A valine set between a threonine and a glycine, on a strand that mixes hydrophobic and charged side chains, was the landmark of this site. The target was a bacterial DUF3127 domain-containing protein, and the binder was a nanobody.

Target sequence: MSQFSSIIEVLAVENEERTSKRTGNKFTHFAARCVLRNDKNEVVTVGTLRSDQIIPELRDQVKTGLFAATFSLRVADWGDSKGDIVSVLTGFTPAAARVPQQPKAAA

Starting nanobody: EVQLVESGGGLVQPGGSLRLSCAASGFTFSNYVMGWFRQAPGQEREFVALILWSVGDTDYEDSAKGRFTISRDNAKNTVYLQMNSLKPEDTGVYFCAAILLDLEGGSTYAYWGQGTQVTVSS

In silico complex, binder last:
């Protein structure tokens, strides 16, 4: 499988058990709200990493912050993207902050 | 100094509309994500909506899609949340947030307002 790496910045994480109103079944809701950057480290857009785009073992490890993330291309086998080629997060580590941003003295 | 002041909350019947405002000072919007979060009693603060200031791209939590619109007004340094078709589960304190994006590697800082109450009840 091909792998590639990118820097992602996670702004918010939703990771919680919910109950379907339709079926009564419990499920895990996962969404990571991210900033995407280009090769020049410029902010390009925002996007959401959802449960079918991350291996399950990593979901609880996703926190807000800056990460070096590793992705693999896979064919989605469930969810809204079934049958599509998608990028799946398979690893990440906190990226060292090069310049912590603190525009004013913060408590 | 970064300051965020929310307004526009209130009591509204189900199906009604409210427009929240967040007046920002102490920074330009060119390098920020602005967002709205809400917190119901006894619950954690939840993501509602965000807007990437530089290009205007937005994202919404699932139940807000089609009902809420986040927008901005550069001249007033203000971000809005237009909330339509309000439901009782939208009740909570709505907080404006600014997340500073540094071009050279990023640093995630969230500045929060004090919140504005939204109550959706008959």
């Amino acid at each position: 499988m091909s792998q590639f790496s990118s820097i992602i910045e996670v702004l918010a994480v939703e990771n919680e058990e919910r109950t379907s109103k339709r079926t009564g079944n419990k499920f895990t809701h996962f969404a990571a709200r991210c900033v995407l950057r280009n090769d020049k480290n410029e902010v390009v857009t925002v996007g959401t990493l959802r449960s079918d785009q991350i291996i399950p073992e990593l979901r609880d490890q996703v926190k807000t912050g800056l990460f070096a993330a590793t992705f693999s291309l896979r064919v989605a086998d469930w969810g809204d993207s079934k049958g599509d080629i998608v990028s799946v997060l398979t690893g990440f580590t906190p990226a060292a902050a090069r310049v912590p941003q603190q525009p004013k003295a913060a408590a | 100094e970064v300051q965020l002041v929310e307004s526009g909350g209130g009591l509204v019947q189900p199906g009604g509309s409210l427009r929240l405002s967040c007046a920002a000072s102490g920074f330009t919007f060119s390098n920020y994500v602005m967002g709205w979060f809400r917190q119901a009693p006894g619950q954690e603060r939840e993501f509602v909506a965000l807007i990437l200031w530089s290009v205007g791209d937005t994202d919404y939590e699932d139940s807000a899609k089609g009902r809420f619109t986040i927008s901005r007004d550069n001249a007033k340094n203000t971000v809005y949340l237009q909330m339509n078709s309000l439901k009782p589960e939208d009740t909570g304190v709505y907080f404006c947030a600014a997340i500073l994006l540094d071009l050279e590697g990023g640093s995630t800082y969230a500045y929060w307002g004090q919140g504005t109450q939204v109550t959706v009840s008959s």

Every structure and binding effect here was computed, and none was measured. Each design was compared with the incumbent, meaning the best design so far. Numbering runs sequentially along each chain and follows no antibody scheme.

## Design 1: L101->V

The mutation shortened L101 in CDR3, whose contacts were unknown because the starting nanobody could not be reliably placed on the target. It was predicted to be damaging. The variant could not be placed either, leaving no structural explanation, and the start remained the incumbent.

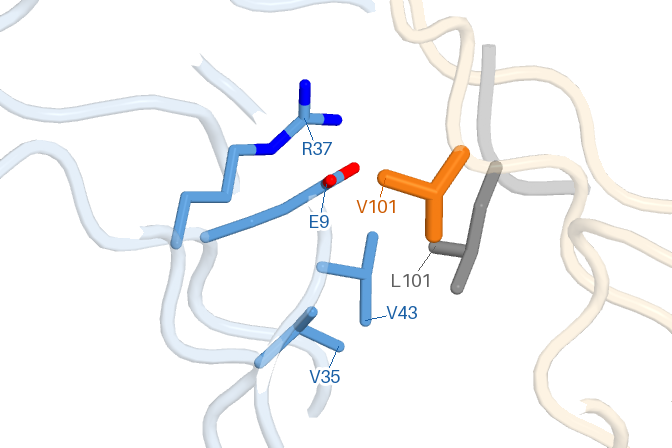
L101->V near target E9, V35, R37 and V43, with the old side chain gray, the new one orange and target residues blue. The close-ups each come from a single predicted structure, whose polar contacts are dashed; some don't hold up in repeat predictions, and the text doesn't count them.

## Design 2: L52->I, D57->E, Y111->D

Two conservative CDR2 mutations accompanied an aromatic-to-acid swap in CDR3, all at positions without known partners. The set was predicted to be tolerated, with no real gain. The binding mode stayed unresolved, and none was kept.

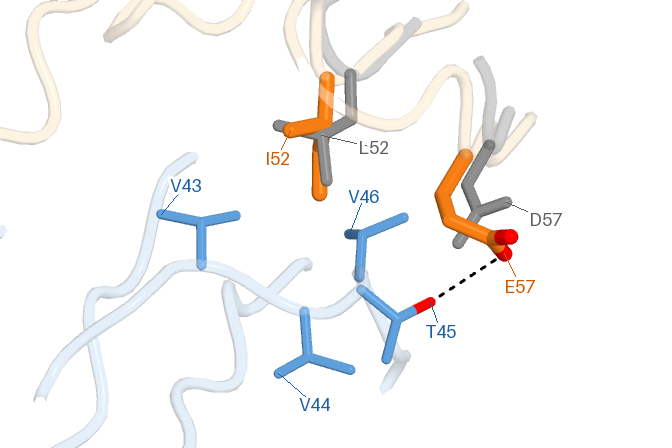
L52->I and D57->E beside target V43, V44, T45 and V46.

## Design 3: L50->V, V55->N, A110->H

CDR2 received a smaller hydrophobe at 50 and an amide at 55, while CDR3 gained a histidine. The old residues had no assignable contacts. This combination was predicted to be advantageous and became the incumbent.

A defined complex now emerged. V50 grazed target V46, N55 hydrogen-bonded to the backbone of target V44, and H110 had no consistent partner. The CDR2 pair plausibly aligned the loop with the target strand, though no mutation was tested alone.

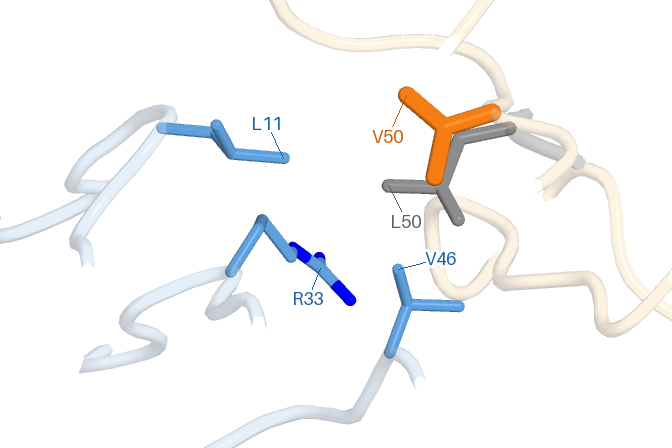
L50->V with target L11, R33 and V46.

## Design 4: D57->A, L100->I, S107->R

In CDR2, D57 had hydrogen-bonded to target T45. In CDR3, L100 had no lasting contact, and S107 brushed target E9 and R98. The mutations were expected to hurt and were dropped. No reliable complex remained. Alanine cannot make the bond to T45, but the CDR3 changes may have contributed too.

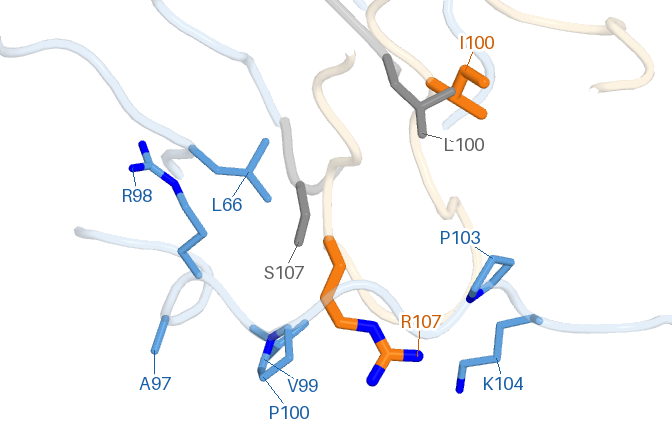
S107->R and L100->I with target L66, R98, V99 and P100 among the surrounding residues.

## Design 5: I99->E

I99 in CDR3 had rested against target L11. Glutamate here was predicted to be severely damaging, and isoleucine stayed. The variant lost its defined placement, probably because a carboxylate pressed against leucine gives up water without gaining a polar partner.

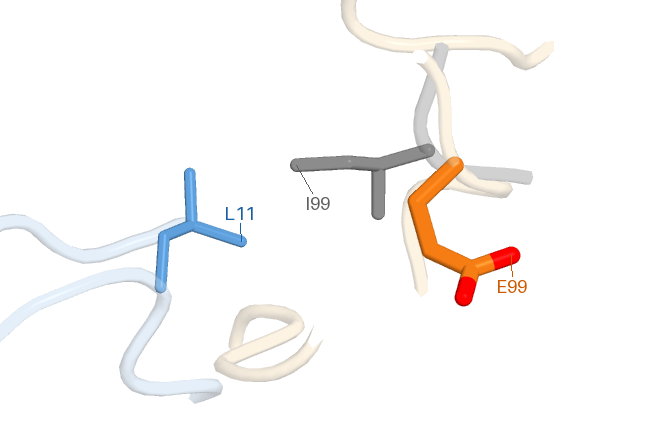
I99->E against target L11, overlaid on the incumbent's pose.

## Design 6: N55->M, E104->Y, Y111->L

N55 had linked CDR2 to the backbone of target V44. In CDR3, E104 lightly touched target R98, and Y111 skimmed target Q102 and P103. The trio was expected to hurt badly and was discarded. With no trustworthy complex to inspect, the loss of the amide at 55 was a reasonable but unproven suspect.

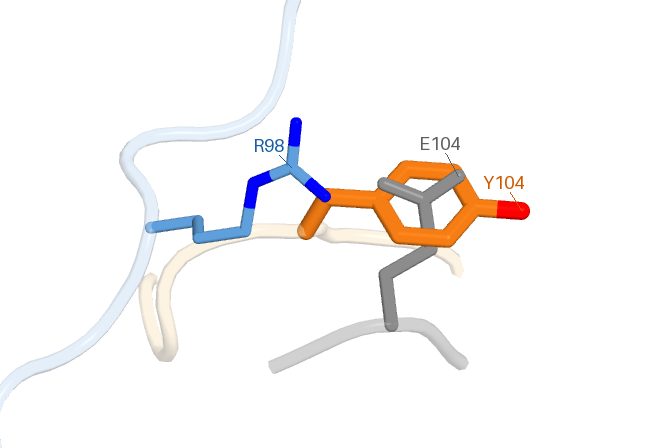
E104->Y near target R98, overlaid on the incumbent's pose.

## Design 7: D57->L

This mutation replaced only the CDR2 aspartate that bonded to target T45. Leucine was predicted to be damaging and was not kept. The binding mode became uncertain, as it had in the design containing A57, suggesting that a polar partner for the threonine mattered.

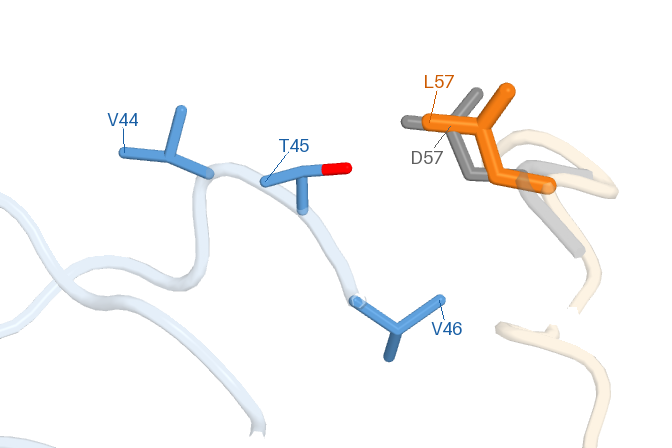
D57->L beside target V44, T45 and V46.

## Design 8: L101->G

L101 in CDR3 had nestled against target V35 and V43. Removing its side chain was expected to hurt greatly, so leucine remained. The nanobody no longer settled in a clear orientation. Glycine probably both emptied a hydrophobic contact and loosened the loop.

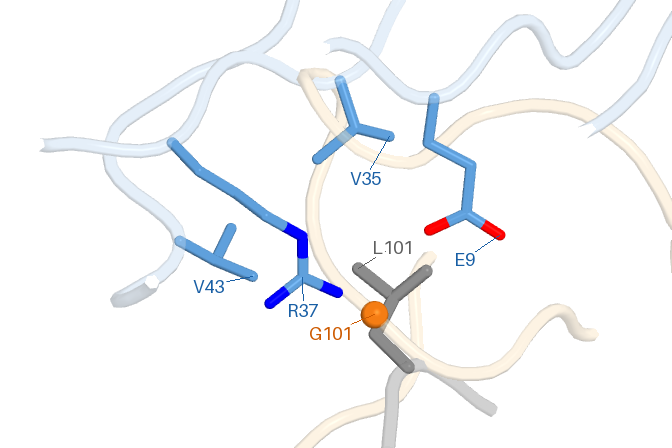
L101->G amid target E9, V35, R37 and V43, overlaid on the incumbent's pose.

## Design 9: N55->L, T58->F, Y109->S

In CDR2, N55 had bonded to the target V44 backbone and T58 had grazed target V46, while Y109 in CDR3 had no regular partner. Predicted to be strongly damaging, the set was dropped. It gave no dependable complex. Once again a hydrophobe had replaced the amide at 55, although the other mutations confounded that reading.

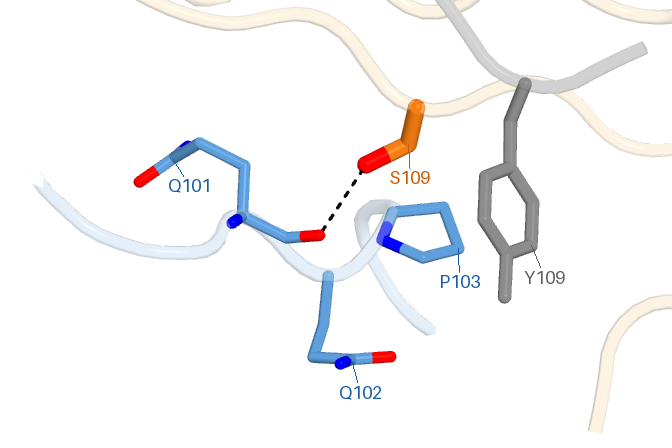
Y109->S near target Q101, Q102 and P103.

## Design 10: Y32->M, L100->K, G106->D

Neither Y32 in CDR1 nor L100 in CDR3 had steadily engaged the target, and G106 in CDR3 only brushed target E9, R37, N41 and L66. The mutations were predicted to be tolerated, but did not displace the incumbent. D106 lay against target L66, while M32 and K100 stayed uninvolved, which may explain why such different side chains cost little.

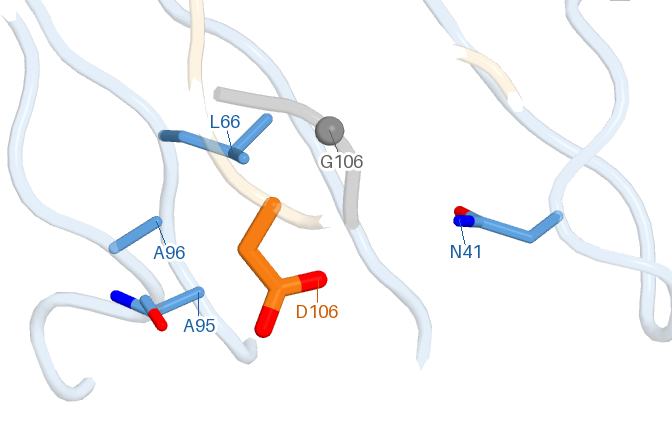
G106->D with target N41, L66, A95 and A96, the incumbent overlaid on the new pose.

## Design 11: V33->T, N55->I, L101->V

V33 in CDR1 had lightly touched target L11 and V35, N55 held the target V44 backbone, and L101 leaned on target V35 and V43. Together the mutations were expected to hurt severely, and none survived. No clear placement was found. Added polarity at 33, a lost hydrogen bond at 55 and shorter reach at 101 could each have contributed.

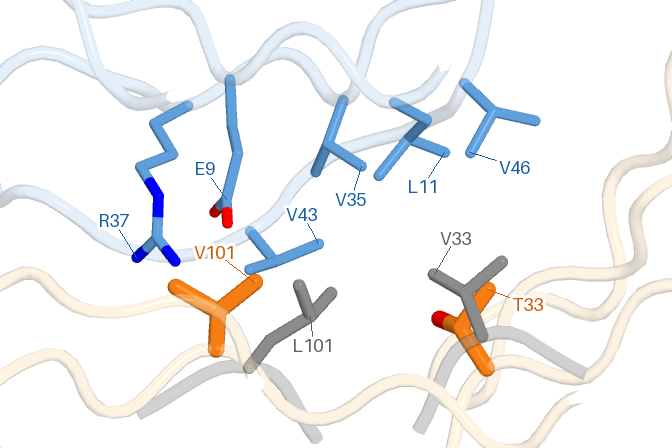
L101->V and V33->T near target L11, V35, V43 and V46, overlaid on the incumbent's pose.

## Design 12: F29->L, S54->R, G105->T

One residue changed in each CDR, and none of the originals had a persistent target contact. The design was expected to help and became the incumbent.

R54 hydrogen-bonded to the backbone of target V43, whereas L29 and T105 found no steady partners. The nanobody also shifted, bringing its V33 snugly against target V35 and V46. The arginine's reach and the tighter packing offered likely explanations, but indirect effects from the other two mutations could not be excluded.

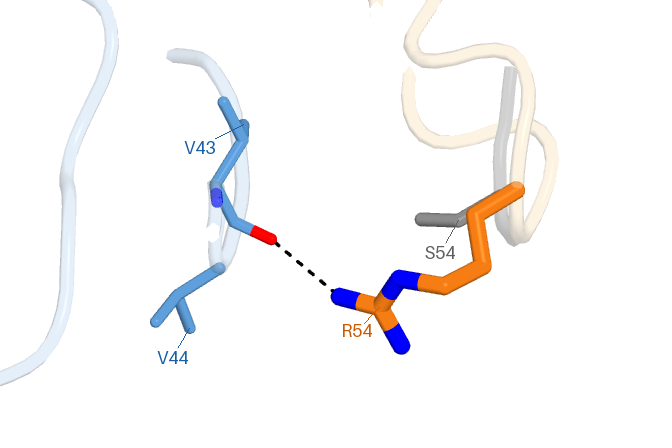
S54->R beside target V43 and V44, the previous incumbent overlaid on the new pose.

## Design 13: D59->Y

D59 in CDR2 had lain over target V46 and G47 and hydrogen-bonded to T48. Tyrosine was predicted to be highly damaging and was rejected. The complex became ill-defined, probably because the ring could not fit where a short polar group had closely approached the strand.

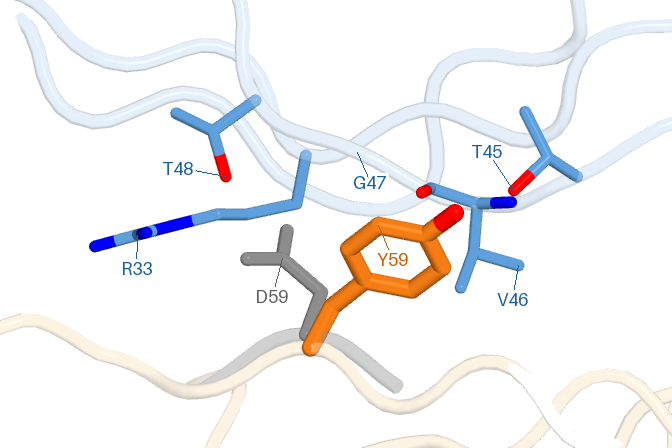
D59->Y near target R33, V46, G47 and T48, overlaid on the incumbent's pose.

## Design 14: V33->W, V50->W, L101->Y

Aromatics replaced three aliphatic residues. V33 had contacted target V35 and V46, V50 also met V46, and L101 now lay against target R37 and E42. This was expected to hurt greatly, and the incumbent stood. No credible binding mode remained, plausibly because the rings overfilled an already close fit.

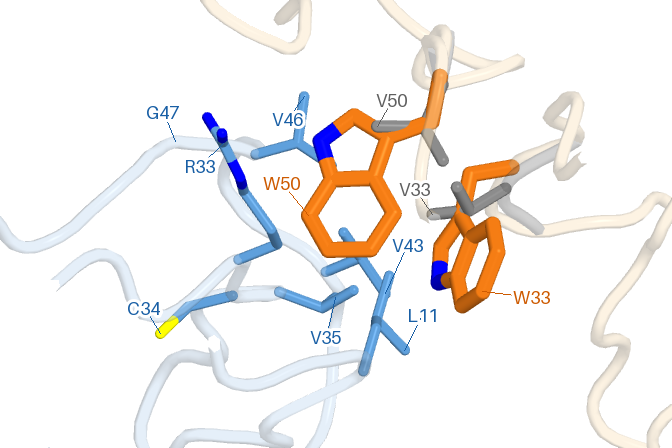
V33->W and V50->W around target L11, V35, V43 and V46, overlaid on the incumbent's pose.

## Design 15: T108->Y

T108 in CDR3 had sat against target E9 and hydrogen-bonded to it. The mutation was predicted to be damaging and was not retained.

Y108 preserved those interactions and also reached target L66. Elsewhere, however, V33 lost target V46, I99 lost target L11, and the G106 backbone lost its hydrogen bond to target R37. The larger ring seemed to gain its local contact at the expense of the wider fit.

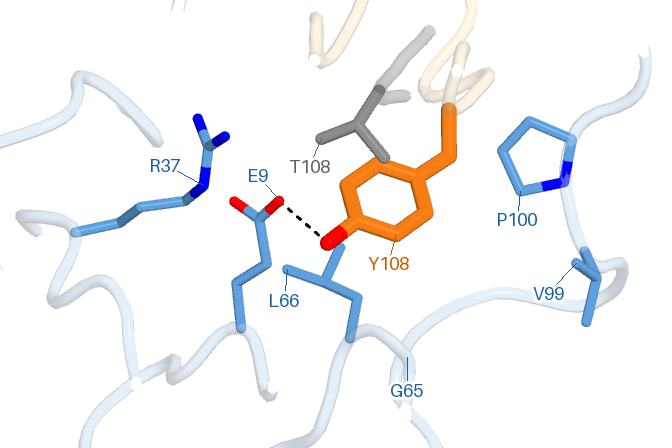
T108->Y with target E9, R37 and L66 among its neighbors.

## Design 16: D59->N

The CDR2 aspartate that covered target V46 and G47 and bonded to T48 became its amide. Asparagine was predicted to be advantageous and was carried forward.

N59 kept those contacts and added a hydrogen bond to the target G47 backbone. Asparagine is nearly the same size as aspartate but can also donate hydrogen bonds, so it probably satisfied the strand without the crowding suspected for tyrosine.

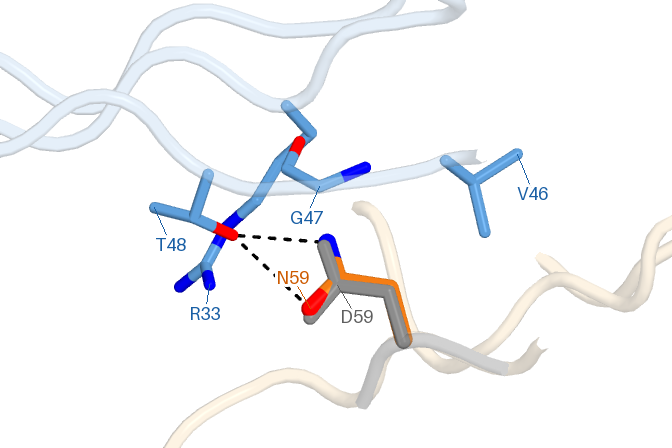
D59->N with target R33, V46, G47 and T48.

## Design 17: L52->I, L101->W, T108->H

L52 in CDR2 had touched target V43, while in CDR3 L101 rested on target R37 and T108 bonded to target E9. The combination was expected to hurt and was set aside.

I52 extended to target T45 and V46, W101 met target I7, R37 and L66, and H108 kept E9 while reaching L66. V50 also gained target L11. Yet the G106 backbone again lost target R37, hinting that extra bulk in CDR3 disturbed the loop more than the added packing repaid.

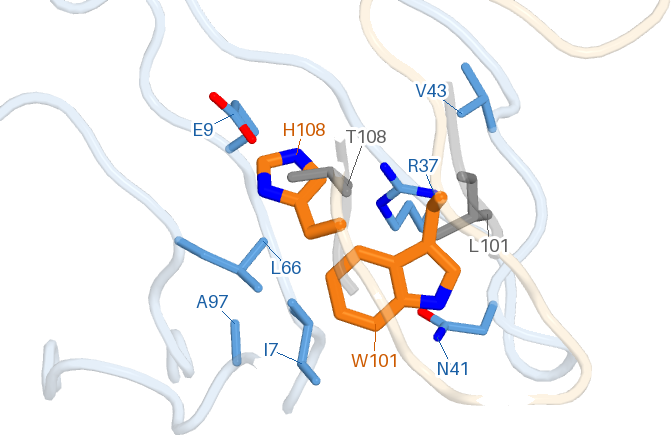
T108->H and L101->W with target I7, E9, R37 and L66 among their neighbors.

## Design 18: L103->Y

L103 in CDR3 had leaned against target E42. A tyrosine there was predicted to be damaging, so leucine was kept. Y103 still touched E42 and added target N41, so the contacts did not explain the result.

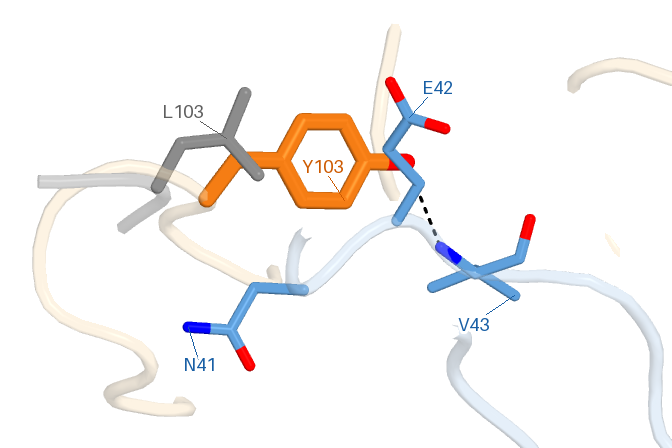
L103->Y beside target N41, E42 and V43.

## Design 19: L52->V

This mutation trimmed the CDR2 leucine that contacted target V43. It was expected to help, and the design became the incumbent.

V52 touched target V43, T45 and V46. Around it, N31 gained a hydrogen bond to the target N41 backbone, V33 reached V43, and D57 settled against T45. The smaller side chain probably let CDR1 and CDR2 sit closer. Isoleucine had reached the same target residues without those neighboring gains, but it was never tested alone.

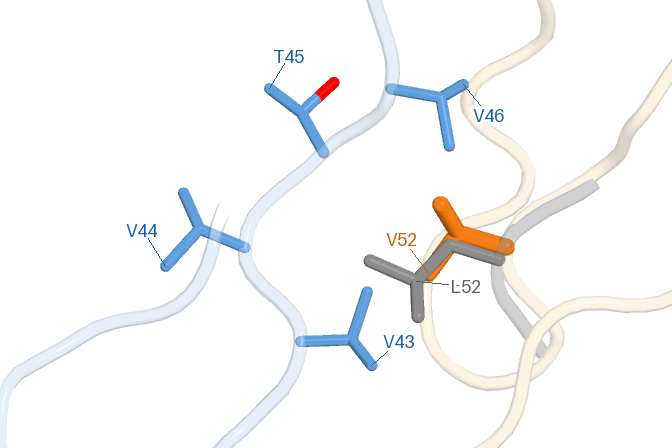
L52->V against target V43, V44, T45 and V46.

## What the predictions favored

Design 19 was the best overall, carrying F29->L, L50->V, L52->V, S54->R, V55->N, D59->N, G105->T and A110->H. Together these were predicted to be strongly advantageous over the start, and the interface was confidently modelled.

Final nanobody: EVQLVESGGGLVQPGGSLRLSCAASGFTLSNYVMGWFRQAPGQEREFVAVIVWRNGDTNYEDSAKGRFTISRDNAKNTVYLQMNSLKPEDTGVYFCAAILLDLETGSTYHYWGQGTQVTVSS

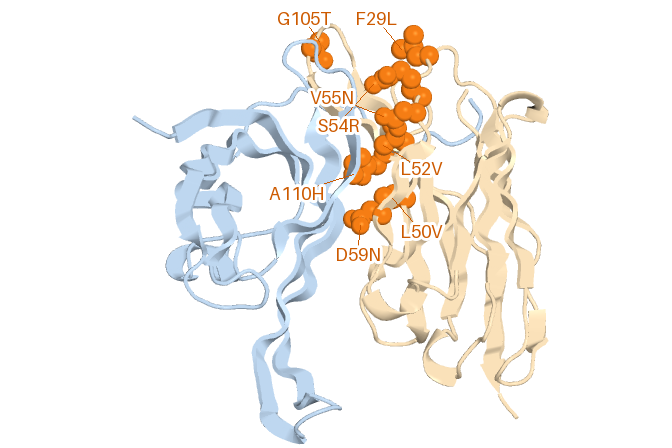
The whole final complex, with the target pale blue, the nanobody pale orange and side chains that differ from the start as orange spheres.

At the center, the predictions favored compact aliphatic side chains. Binder V33, V50 and V52 covered the patch formed by target V35, V43 and V46, with I99 on target L11 and L101 against target R37 and V43.

Around that core they favored hydrogen bonds, especially to the target backbone. Binder N31 engaged target N41 and V43, R54 engaged V43, N55 engaged V44, D57 bonded to T45, and N59 to G47 and T48. In CDR3, T108 and H110 bonded to target E9, while the L103 and G106 backbones held target N41 and R37, respectively. Framework D62 formed salt bridges with target R33 and R50, although it was never varied.

The predictions argued against a negative charge at binder position 99, a shortened side chain at 101, and hydrophobes at 57 or, less certainly, 55. They also disfavored new aromatics at 59, 103 and 108 and, in combination, at 33, 50 and 101. Overall they favored modest side chains that preserved a close, hydrogen-bonded fit along the target strand.